The target is molybdenum cofactor biosynthesis protein MoaE, from the TACK group.

Target sequence: MSCLQRPEGDGLRARLVDRISDLDELVEELKKSSEEIGAICIFIGVVRGISSGKRVLRLEYEAHEKLAPEVLAKLLEEAKARHGIIDGAIEHKVGSAGVGELVMCVAVASRHRQEAFRALEELVNAVKHKAPIWKKEVTEEGAYWVEAKPEEAGQGQSNHRR

Starting minibinder sequence: NKKGKEKMKPTLILEGAPDYIKDYIIPNVEFIKQMKKKYPNAELTLNVILYAEELSEEFKKFLEEKKKELEKEGIKFKVELKPEKQ

Predicted structure:
């Protein structure tokens, strides 16, 4: 029972956290879930020190403490079903995060790399666009709530996410 | 043009296909109401982006109910339709 050292079943696969889990431990957990796993992809969100030309002092994350873990779990289940990945995990920090801190972790494990790449990209975008989690960016010039995903130029009209 | 933001008119954006996004609208309505109570002076908007050319009457009724619910709290509700992805 290689997974007995984990914190007790509180929805460890999709949760809000004060600090992102140790990545080595996460990788070992995922590897142990199936001998068919041949690829693991992980996205880590990090607080940048400069954003839109402004010095960032910190991020502050608000979340619906009860509903956000449920939404994250549903997103993970949907991605597993759609892309056929074997296992995965989502962690999102809440509260105050300083420059350089890790604030988001999305991990997917699959037989081959291609479904892991697709699932990871979809999941990261889905968390940003659907989870009841919102970030406030505190800069030298002020604080403001950031929209889920700033659109890279190129379209200029629609505020749709890609 | 995508303006800078932020000030006191933040927008929470929720996006997806109508069939799947319905289950995400409710938790985000609850979330933005929670945010309005915590930040009563903020002019909050929930913007739902739907990948569809048209919506069923049932879904339109659902959206109208959520709009009324949010307007009672002083929260703006917007819906945008975009062409389907893929």
């Amino acid at each position: 029972m290689s997974c007995l050292q984990r914190p007790e079943g509180d929805g460890l696969r999709a949760r809000l956290v004060d600090r992102i889990s140790d990545l080595d431990e996460l990788v070992e957990e995922l590897k142990k879930s199936s001998e068919e796993i041949g690829a693991i992809c992980i996205f880590i969100g990090v607080v940048r020190g400069i954003s839109s030309g402004k010095r960032v002092l910190r991020l502050e994350y608000e979340a619906h403490e009860k509903l956000a873990p449920e939404v994250l779990a549903k997103l993970l289940e949907e991605a597993k079903a759609r892309h056929g990945i074997i296992d995965g995990a989502i962690e999102h920090k809440v509260g105050s995060a300083g420059v350089g801190e890790l604030v988001m972790c999305v991990a997917v494990a699959s037989r081959h790399r291609q479904e892991a790449f697709r699932a990871l990209e979809e999941l990261v975008n889905a968390v940003k666009h659907k989870a009841p989690i919102w970030k406030k960016e505190v800069t030298e010039e002020g604080a403001y709530w950031v929209e889920a995903k700033p659109e890279e130029a190129g379209q200029g009209q629609s505020n749709h996410r890609r | 043009n995508k303006k800078g933001k932020e000030k006191m008119k933040p927008t929470l954006i929720l996006e997806g296909a109508p069939d799947y996004i319905k289950d995400y609208i409710i938790p985000n309505v609850e979330f933005i109401k929670q945010m309005k109570k915590k930040y009563p002076n903020a002019e909050l908007t929930l913007n739902v982006i739907l990948y569809a050319e048209e919506l069923s009457e049932e879904f339109k009724k659902f959206l109208e109910e959520k709009k009324k619910e949010l307007e009672k709290e002083g929260i703006k509700f917007k819906v945008e339709l975009k062409p389907e992805k893929q």

All structures and binding effects described here are predicted by computation, not measured in a laboratory.

The first variant puts glutamate in place of the binder's Tyr20 and tyrosine in place of its Pro27, and it comes out about level in the prediction. Glu20, in a loop, only grazes the target's Lys130. In the second helix, Tyr27 keeps proline's contact with the target's Val71 but loses Leu67, and the binder shifts. The starting design remains the template, the design on which the next replacements are made.

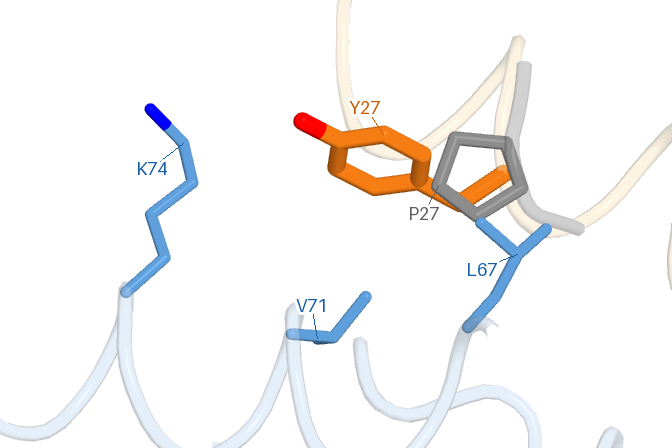
Tyrosine in place of Pro27 near Leu67, Val71 and Lys74, with the old side chain gray, the new one orange and target residues blue. Here and below, any dashes link polar atoms that lie close in one sampled model; the text goes by what most predictions agree on, which may be fewer bonds.

Glutamine in place of Ile13 and histidine in place of Tyr39 leave the score essentially unchanged. In the first strand, Ile13 rests on the target's Glu147, whereas glutamine merely brushes that area. His39 reproduces the loop tyrosine's hydrogen bond to the target's Glu62 and its contact with Trp145, which may explain why it is tolerated. Neither replacement is kept.

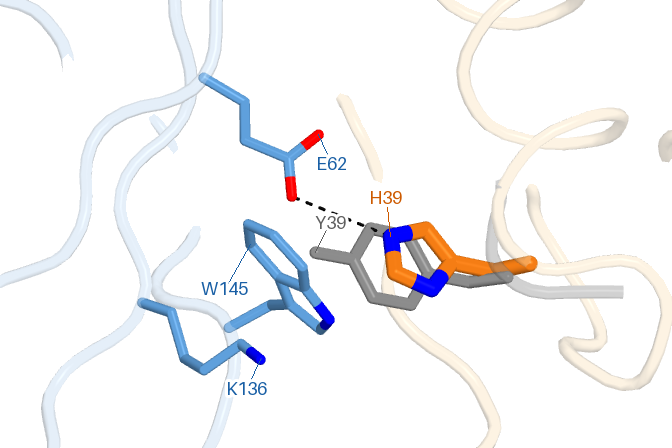
Histidine in place of Tyr39, with the target's Glu62, Lys136 and Trp145.

With isoleucine in place of Pro27 and lysine in place of Met35, the variant is a far poorer predicted binder. Ile27 keeps proline's partners and adds the target's Pro132. Lys35, on the same helix, forms a salt bridge with the target's Glu62 but gives up methionine's contact with Trp145. The binder shifts, and its Gln34 loses a hydrogen bond to the target's Ala63 backbone. A charge may be unwelcome in this aromatic patch, though either replacement could be responsible.

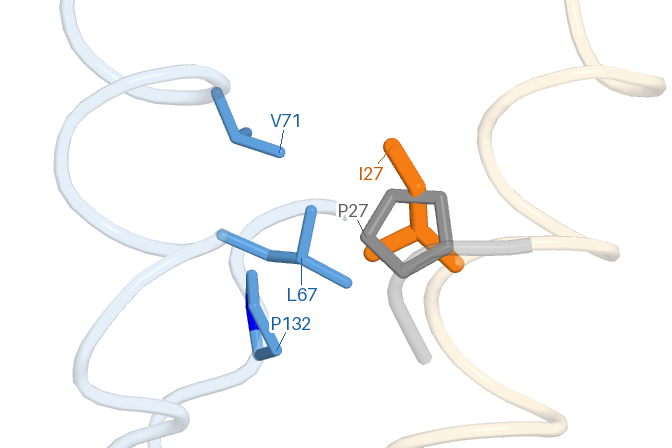
Isoleucine in place of Pro27, with the target's Leu67, Val71 and Pro132.

Asparagine in place of Tyr24, together with proline in place of Lys82, falls far behind in the prediction, and no reliable complex emerges. From the second helix, Tyr24 lies against the target's Val71, Lys74, Leu75 and Lys130 and hydrogen bonds to Glu78. Asparagine is probably too short to fill that space. Lys82 has no lasting target contact, but proline could disturb the binder's third strand.

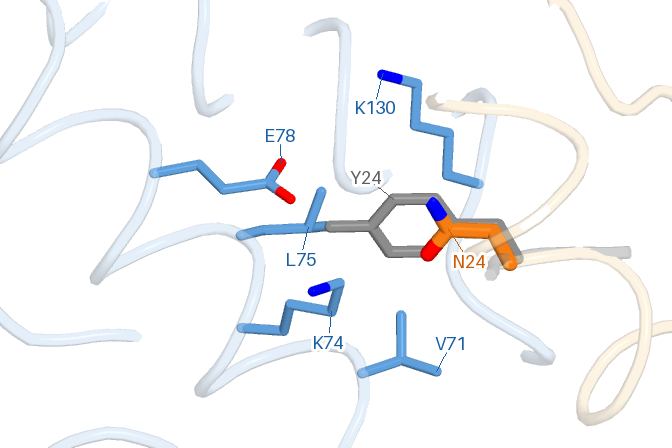
Asparagine in place of Tyr24, laid onto the template's pose, with the target's Val71, Lys74, Leu75, Glu78 and Lys130.

Next come tyrosine in place of Lys7 and histidine in place of Lys38, a pair that is neither superior nor inferior by the score. Position 7, in the first helix, hardly engages the target either way. His38, in the second helix, loses lysine's salt bridge to the target's Glu62, while the binder shifts and brings its Met8 against the target's Tyr144. Loss and gain may cancel, and the template stands.

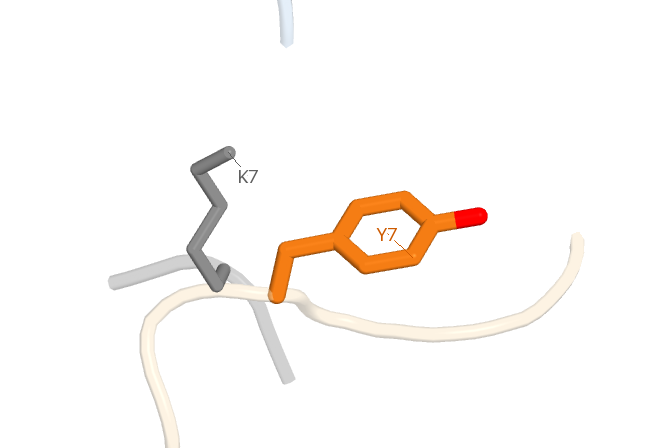
Close-up of tyrosine in place of Lys7, with no target residue near enough to be drawn.

Leucine in place of Asn28 and histidine in place of Lys82 give a much poorer predicted binder, with no dependable placement on the target. Asn28, in the second helix, hydrogen bonds to the backbone of the target's Lys130 and sits against Pro132. Leucine is similar in size but cannot make that bond, so it might bury a backbone group without a partner. An effect of His82 cannot be excluded.

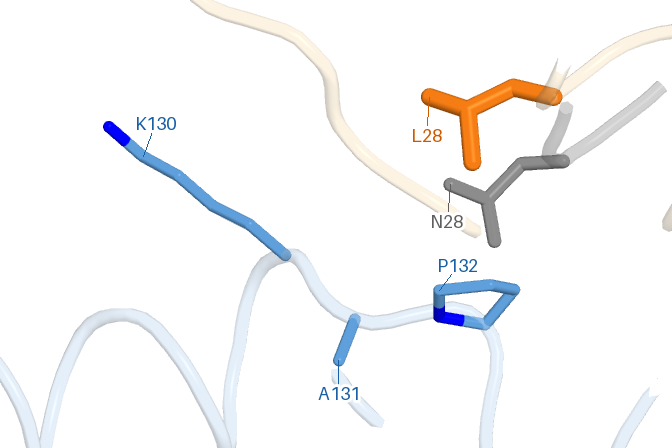
Leucine in place of Asn28, with the target's Lys130, Ala131 and Pro132.

A variant with arginine in place of Gln34 and tryptophan in place of Tyr39 is far inferior by the score, and its position on the target is uncertain. The original residues hydrogen bond to the target's Ala63 backbone and Glu62, respectively. Both newcomers can donate hydrogen bonds, but they are larger and may not fit the same geometry.

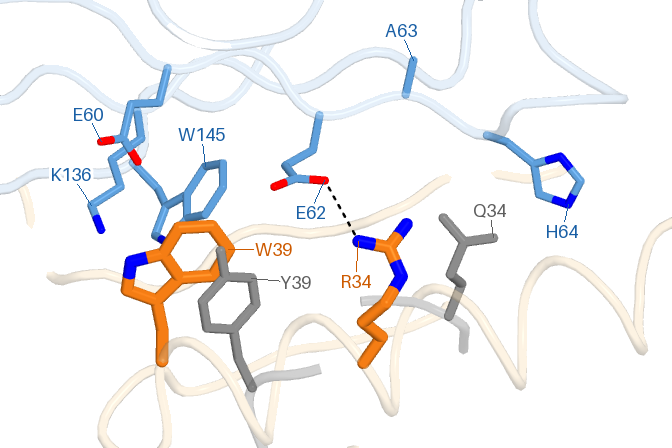
Arginine in place of Gln34 and tryptophan in place of Tyr39, with target residues including Glu62, Ala63 and Trp145.

Tyrosine in place of Pro27, this time with methionine in place of Ala42, comes out ahead in the prediction. As the binder shifts, Tyr27 lies against the target's Val71 and Lys74, where proline met Leu67 and Val71. Ala42, in a loop, has no lasting contact, but the long, nonpolar methionine reaches the target's Trp145. Since Tyr27 brought no net gain alongside Glu20, Met42 is the likelier contributor, though it is not tested alone. Both enter the template.

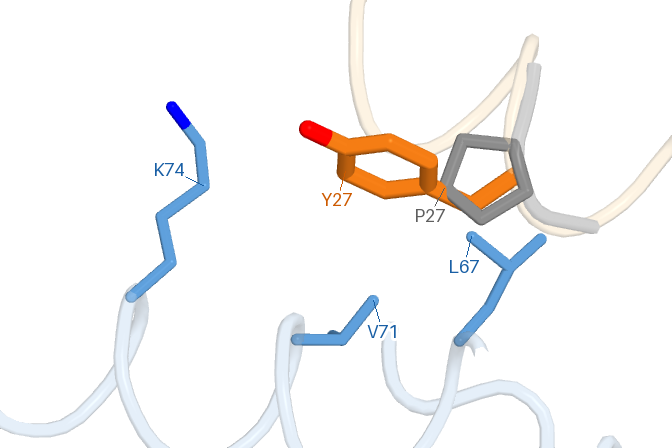
Tyrosine in place of Pro27, with the target's Leu67, Val71 and Lys74.

Alanine in place of Phe31 and histidine in place of Gln34 make a poorer predicted binder than this new template. From the second helix, Phe31 spans the target's Glu62, Ala63, His64, Pro132, Ile133 and Trp134, and alanine retains only His64 and Pro132. His34 still meets the target's His64 but lacks the hydrogen bond to Ala63. Lost nonpolar burial and the missing bond could both contribute.

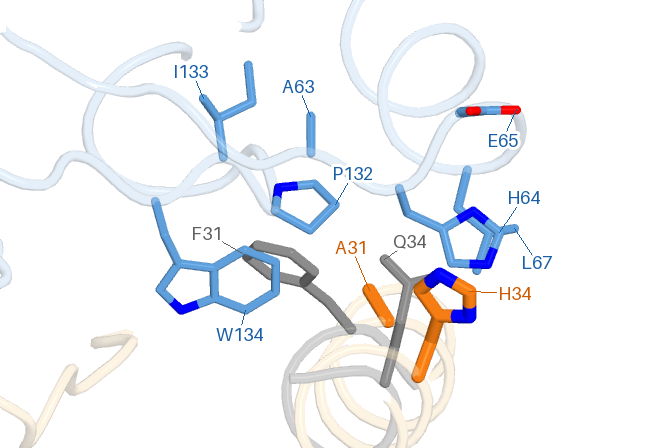
Alanine in place of Phe31 and histidine in place of Gln34, with target residues including Ala63, His64, Pro132 and Trp134.

With valine in place of Thr11 and alanine in place of Met42, the design is inferior by the score. Valine, in the first strand, touches the target's Glu147 just as threonine does. Ala42 no longer reaches the target's Trp145, and the binder's Gln34 loses its hydrogen bond. This again suggests that methionine helps by covering the tryptophan ring.

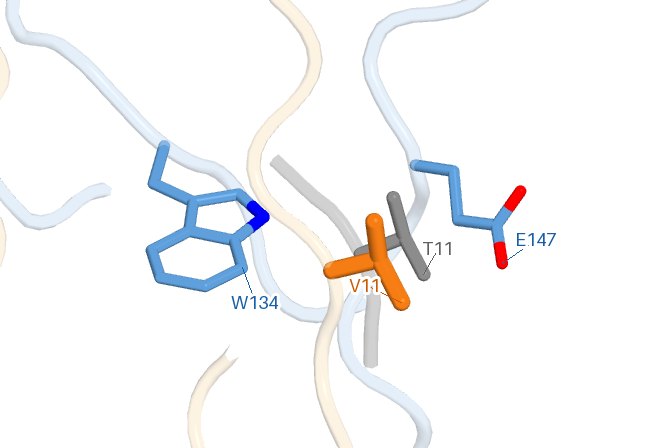
Valine in place of Thr11, with the target's Trp134 and Glu147.

The prediction puts phenylalanine in place of Leu14, paired with histidine in place of Tyr24, far behind and offers no trustworthy complex. Leu14, in the first strand, only skims the target's His129 and Lys130, so a bulkier ring might instead upset the binder's own packing. Histidine, like asparagine earlier, is shorter and more polar than Tyr24 and may fail to reach the target's Glu78.

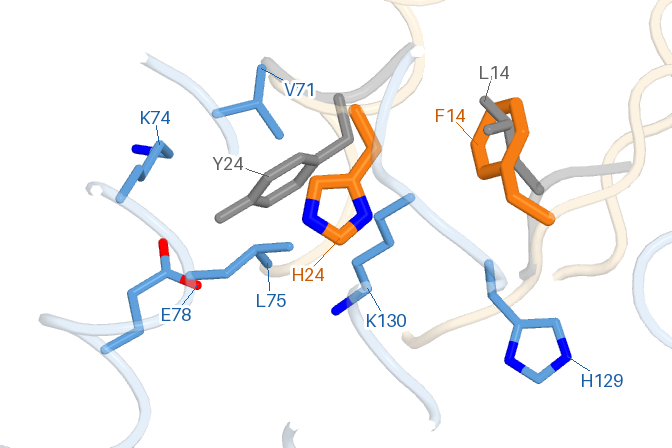
Phenylalanine in place of Leu14 and histidine in place of Tyr24, laid onto the template's pose, with target residues including Glu78, His129 and Lys130.

Glutamate in place of Asp23 and arginine in place of Tyr39 yield a poorer predicted binder. Glu23, in the second helix, preserves the salt bridge to the target's Lys74. Arg39 pairs with the target's Glu62 and still meets Trp145, but it brings a positive charge close to Lys136. That repulsion may offset the new salt bridge, and it would not be expected of the tolerated, mostly neutral histidine.

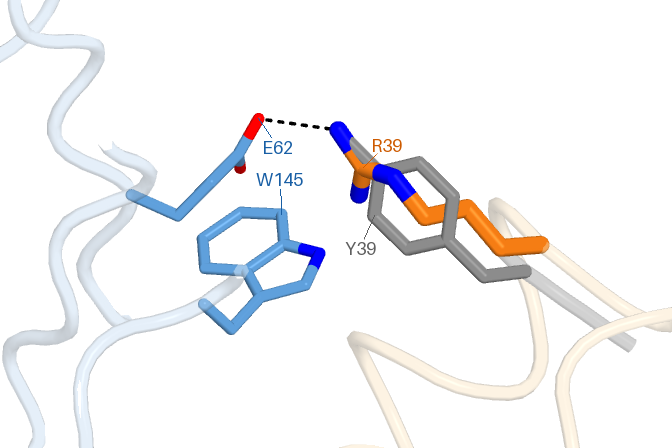
Arginine in place of Tyr39, with the target's Glu62 and Trp145.

Glutamate in place of Lys5 and valine in place of Glu15 prove superior by the score. Lys5, in the first helix, scarcely reaches the target's Glu141, whereas Glu5 forms a salt bridge with Lys136, despite the like charge of Glu60 nearby. Val15 keeps the contact with the target's His129, adds Pro150, and makes a backbone-to-backbone hydrogen bond with His129. Valine favors strand conformations and may help align this backbone. The binder's Ala17 also gains a backbone bond with the target's Arg162. The replacements cannot be credited separately, and both join the template.

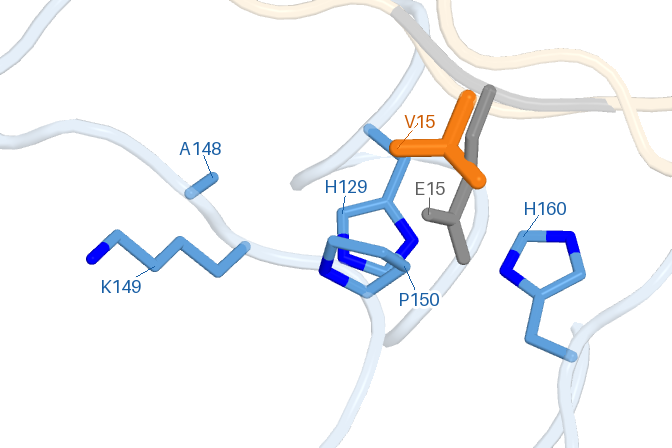
Valine in place of Glu15, with the target's His129, Ala148, Lys149, Pro150 and His160.

Serine in place of Pro10 and glutamine in place of Leu14 leave the variant far behind in the prediction, without a credible binding arrangement. Pro10, in a loop, nestles against the target's Trp134 and Trp145, and its rigid ring suits aromatic faces better than a small polar serine should. Leu14's light contacts explain little, although both variants that replace it fare badly.

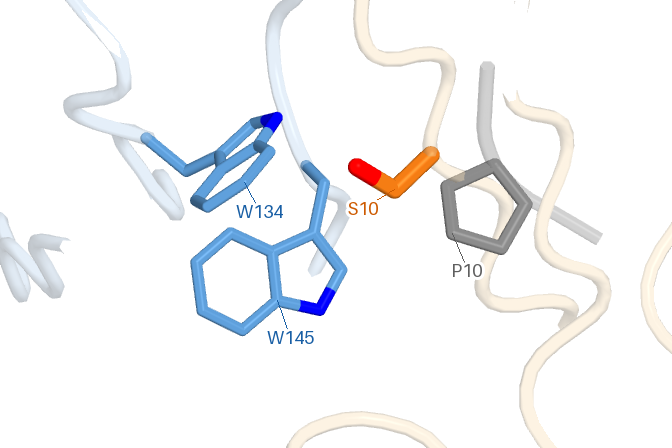
Serine in place of Pro10, with the target's Trp134 and Trp145.

Phenylalanine in place of Tyr27 and tyrosine in place of Phe31 produce a far poorer predicted binder that cannot be placed with confidence. Tyr27 rests on the target's Leu67, Val71 and Lys74 without a hydrogen bond, so its hydroxyl looks dispensable. Phe31 is closely surrounded by target residues, where an added hydroxyl might clash or lack a partner. That makes Tyr31 the likelier cause, though this is unproven.

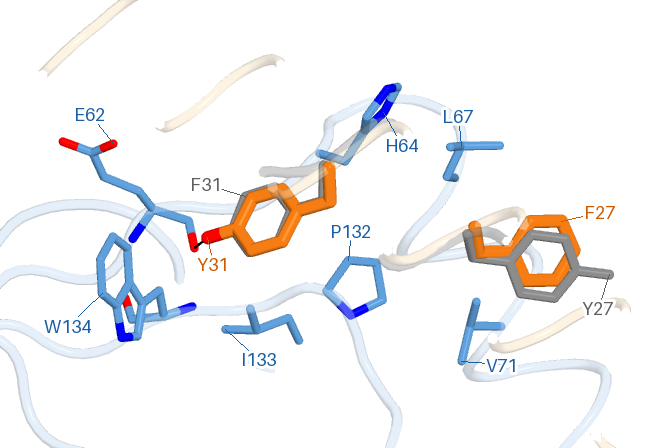
Phenylalanine in place of Tyr27 and tyrosine in place of Phe31, with target residues including Leu67, Val71, Pro132 and Trp134.

Tyrosine in place of Asp23 and tyrosine in place of Met35 are together far inferior by the score. Tyr23 meets the target's Val71 and Lys74 but forfeits the salt bridge. Tyr35 keeps methionine's partners, yet the binder's Ala17 and Gln34 lose their hydrogen bonds to the target's backbone. The rigid rings may hold the surfaces out of register.

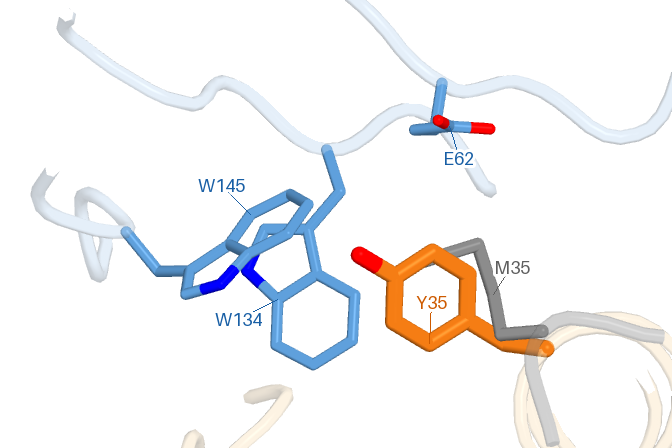
Tyrosine in place of Met35, with the target's Glu62, Trp134 and Trp145.

The best design overall carries Glu5, Val15, Tyr27 and Met42. It is a far better predicted binder than the starting design, and its interface is modelled with confidence.

Final sequence: NKKGEEKMKPTLILVGAPDYIKDYIIYNVEFIKQMKKKYPNMELTLNVILYAEELSEEFKKFLEEKKKELEKEGIKFKVELKPEKQ

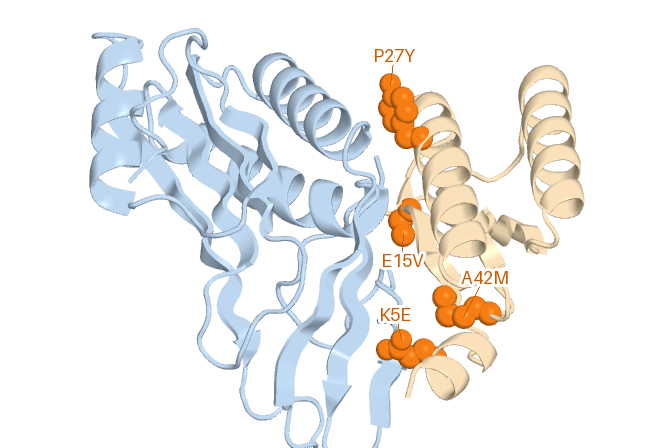
The final complex, with the target pale blue, the binder pale orange and side chains that differ from the start as orange spheres.

Allowing that every replacement was tested as part of a pair, the predictions favor nonpolar cover for the target's Trp134 and Trp145, supplied by the binder's Pro10, Leu12, Met35, Met42 and Leu44. Along the binder's second helix, they favor phenylalanine at 31 against the target's Pro132 and Trp134, tyrosine at 24 reaching Glu78, and Asn28 and Gln34 bonding to the target's backbone. Around this core they favor acids at binder positions 5 and 23 facing the target's Lys136 and Lys74, a neutral hydrogen bond donor of moderate size at 39 for Glu62, and valine at 15 beside His129 and Pro150. They disfavor shrinking Tyr24 or Phe31, adding polarity at 10 or 31, replacing Leu14 or Asn28, putting charge or bulk at 35, and bringing a positive charge near the target's Lys136.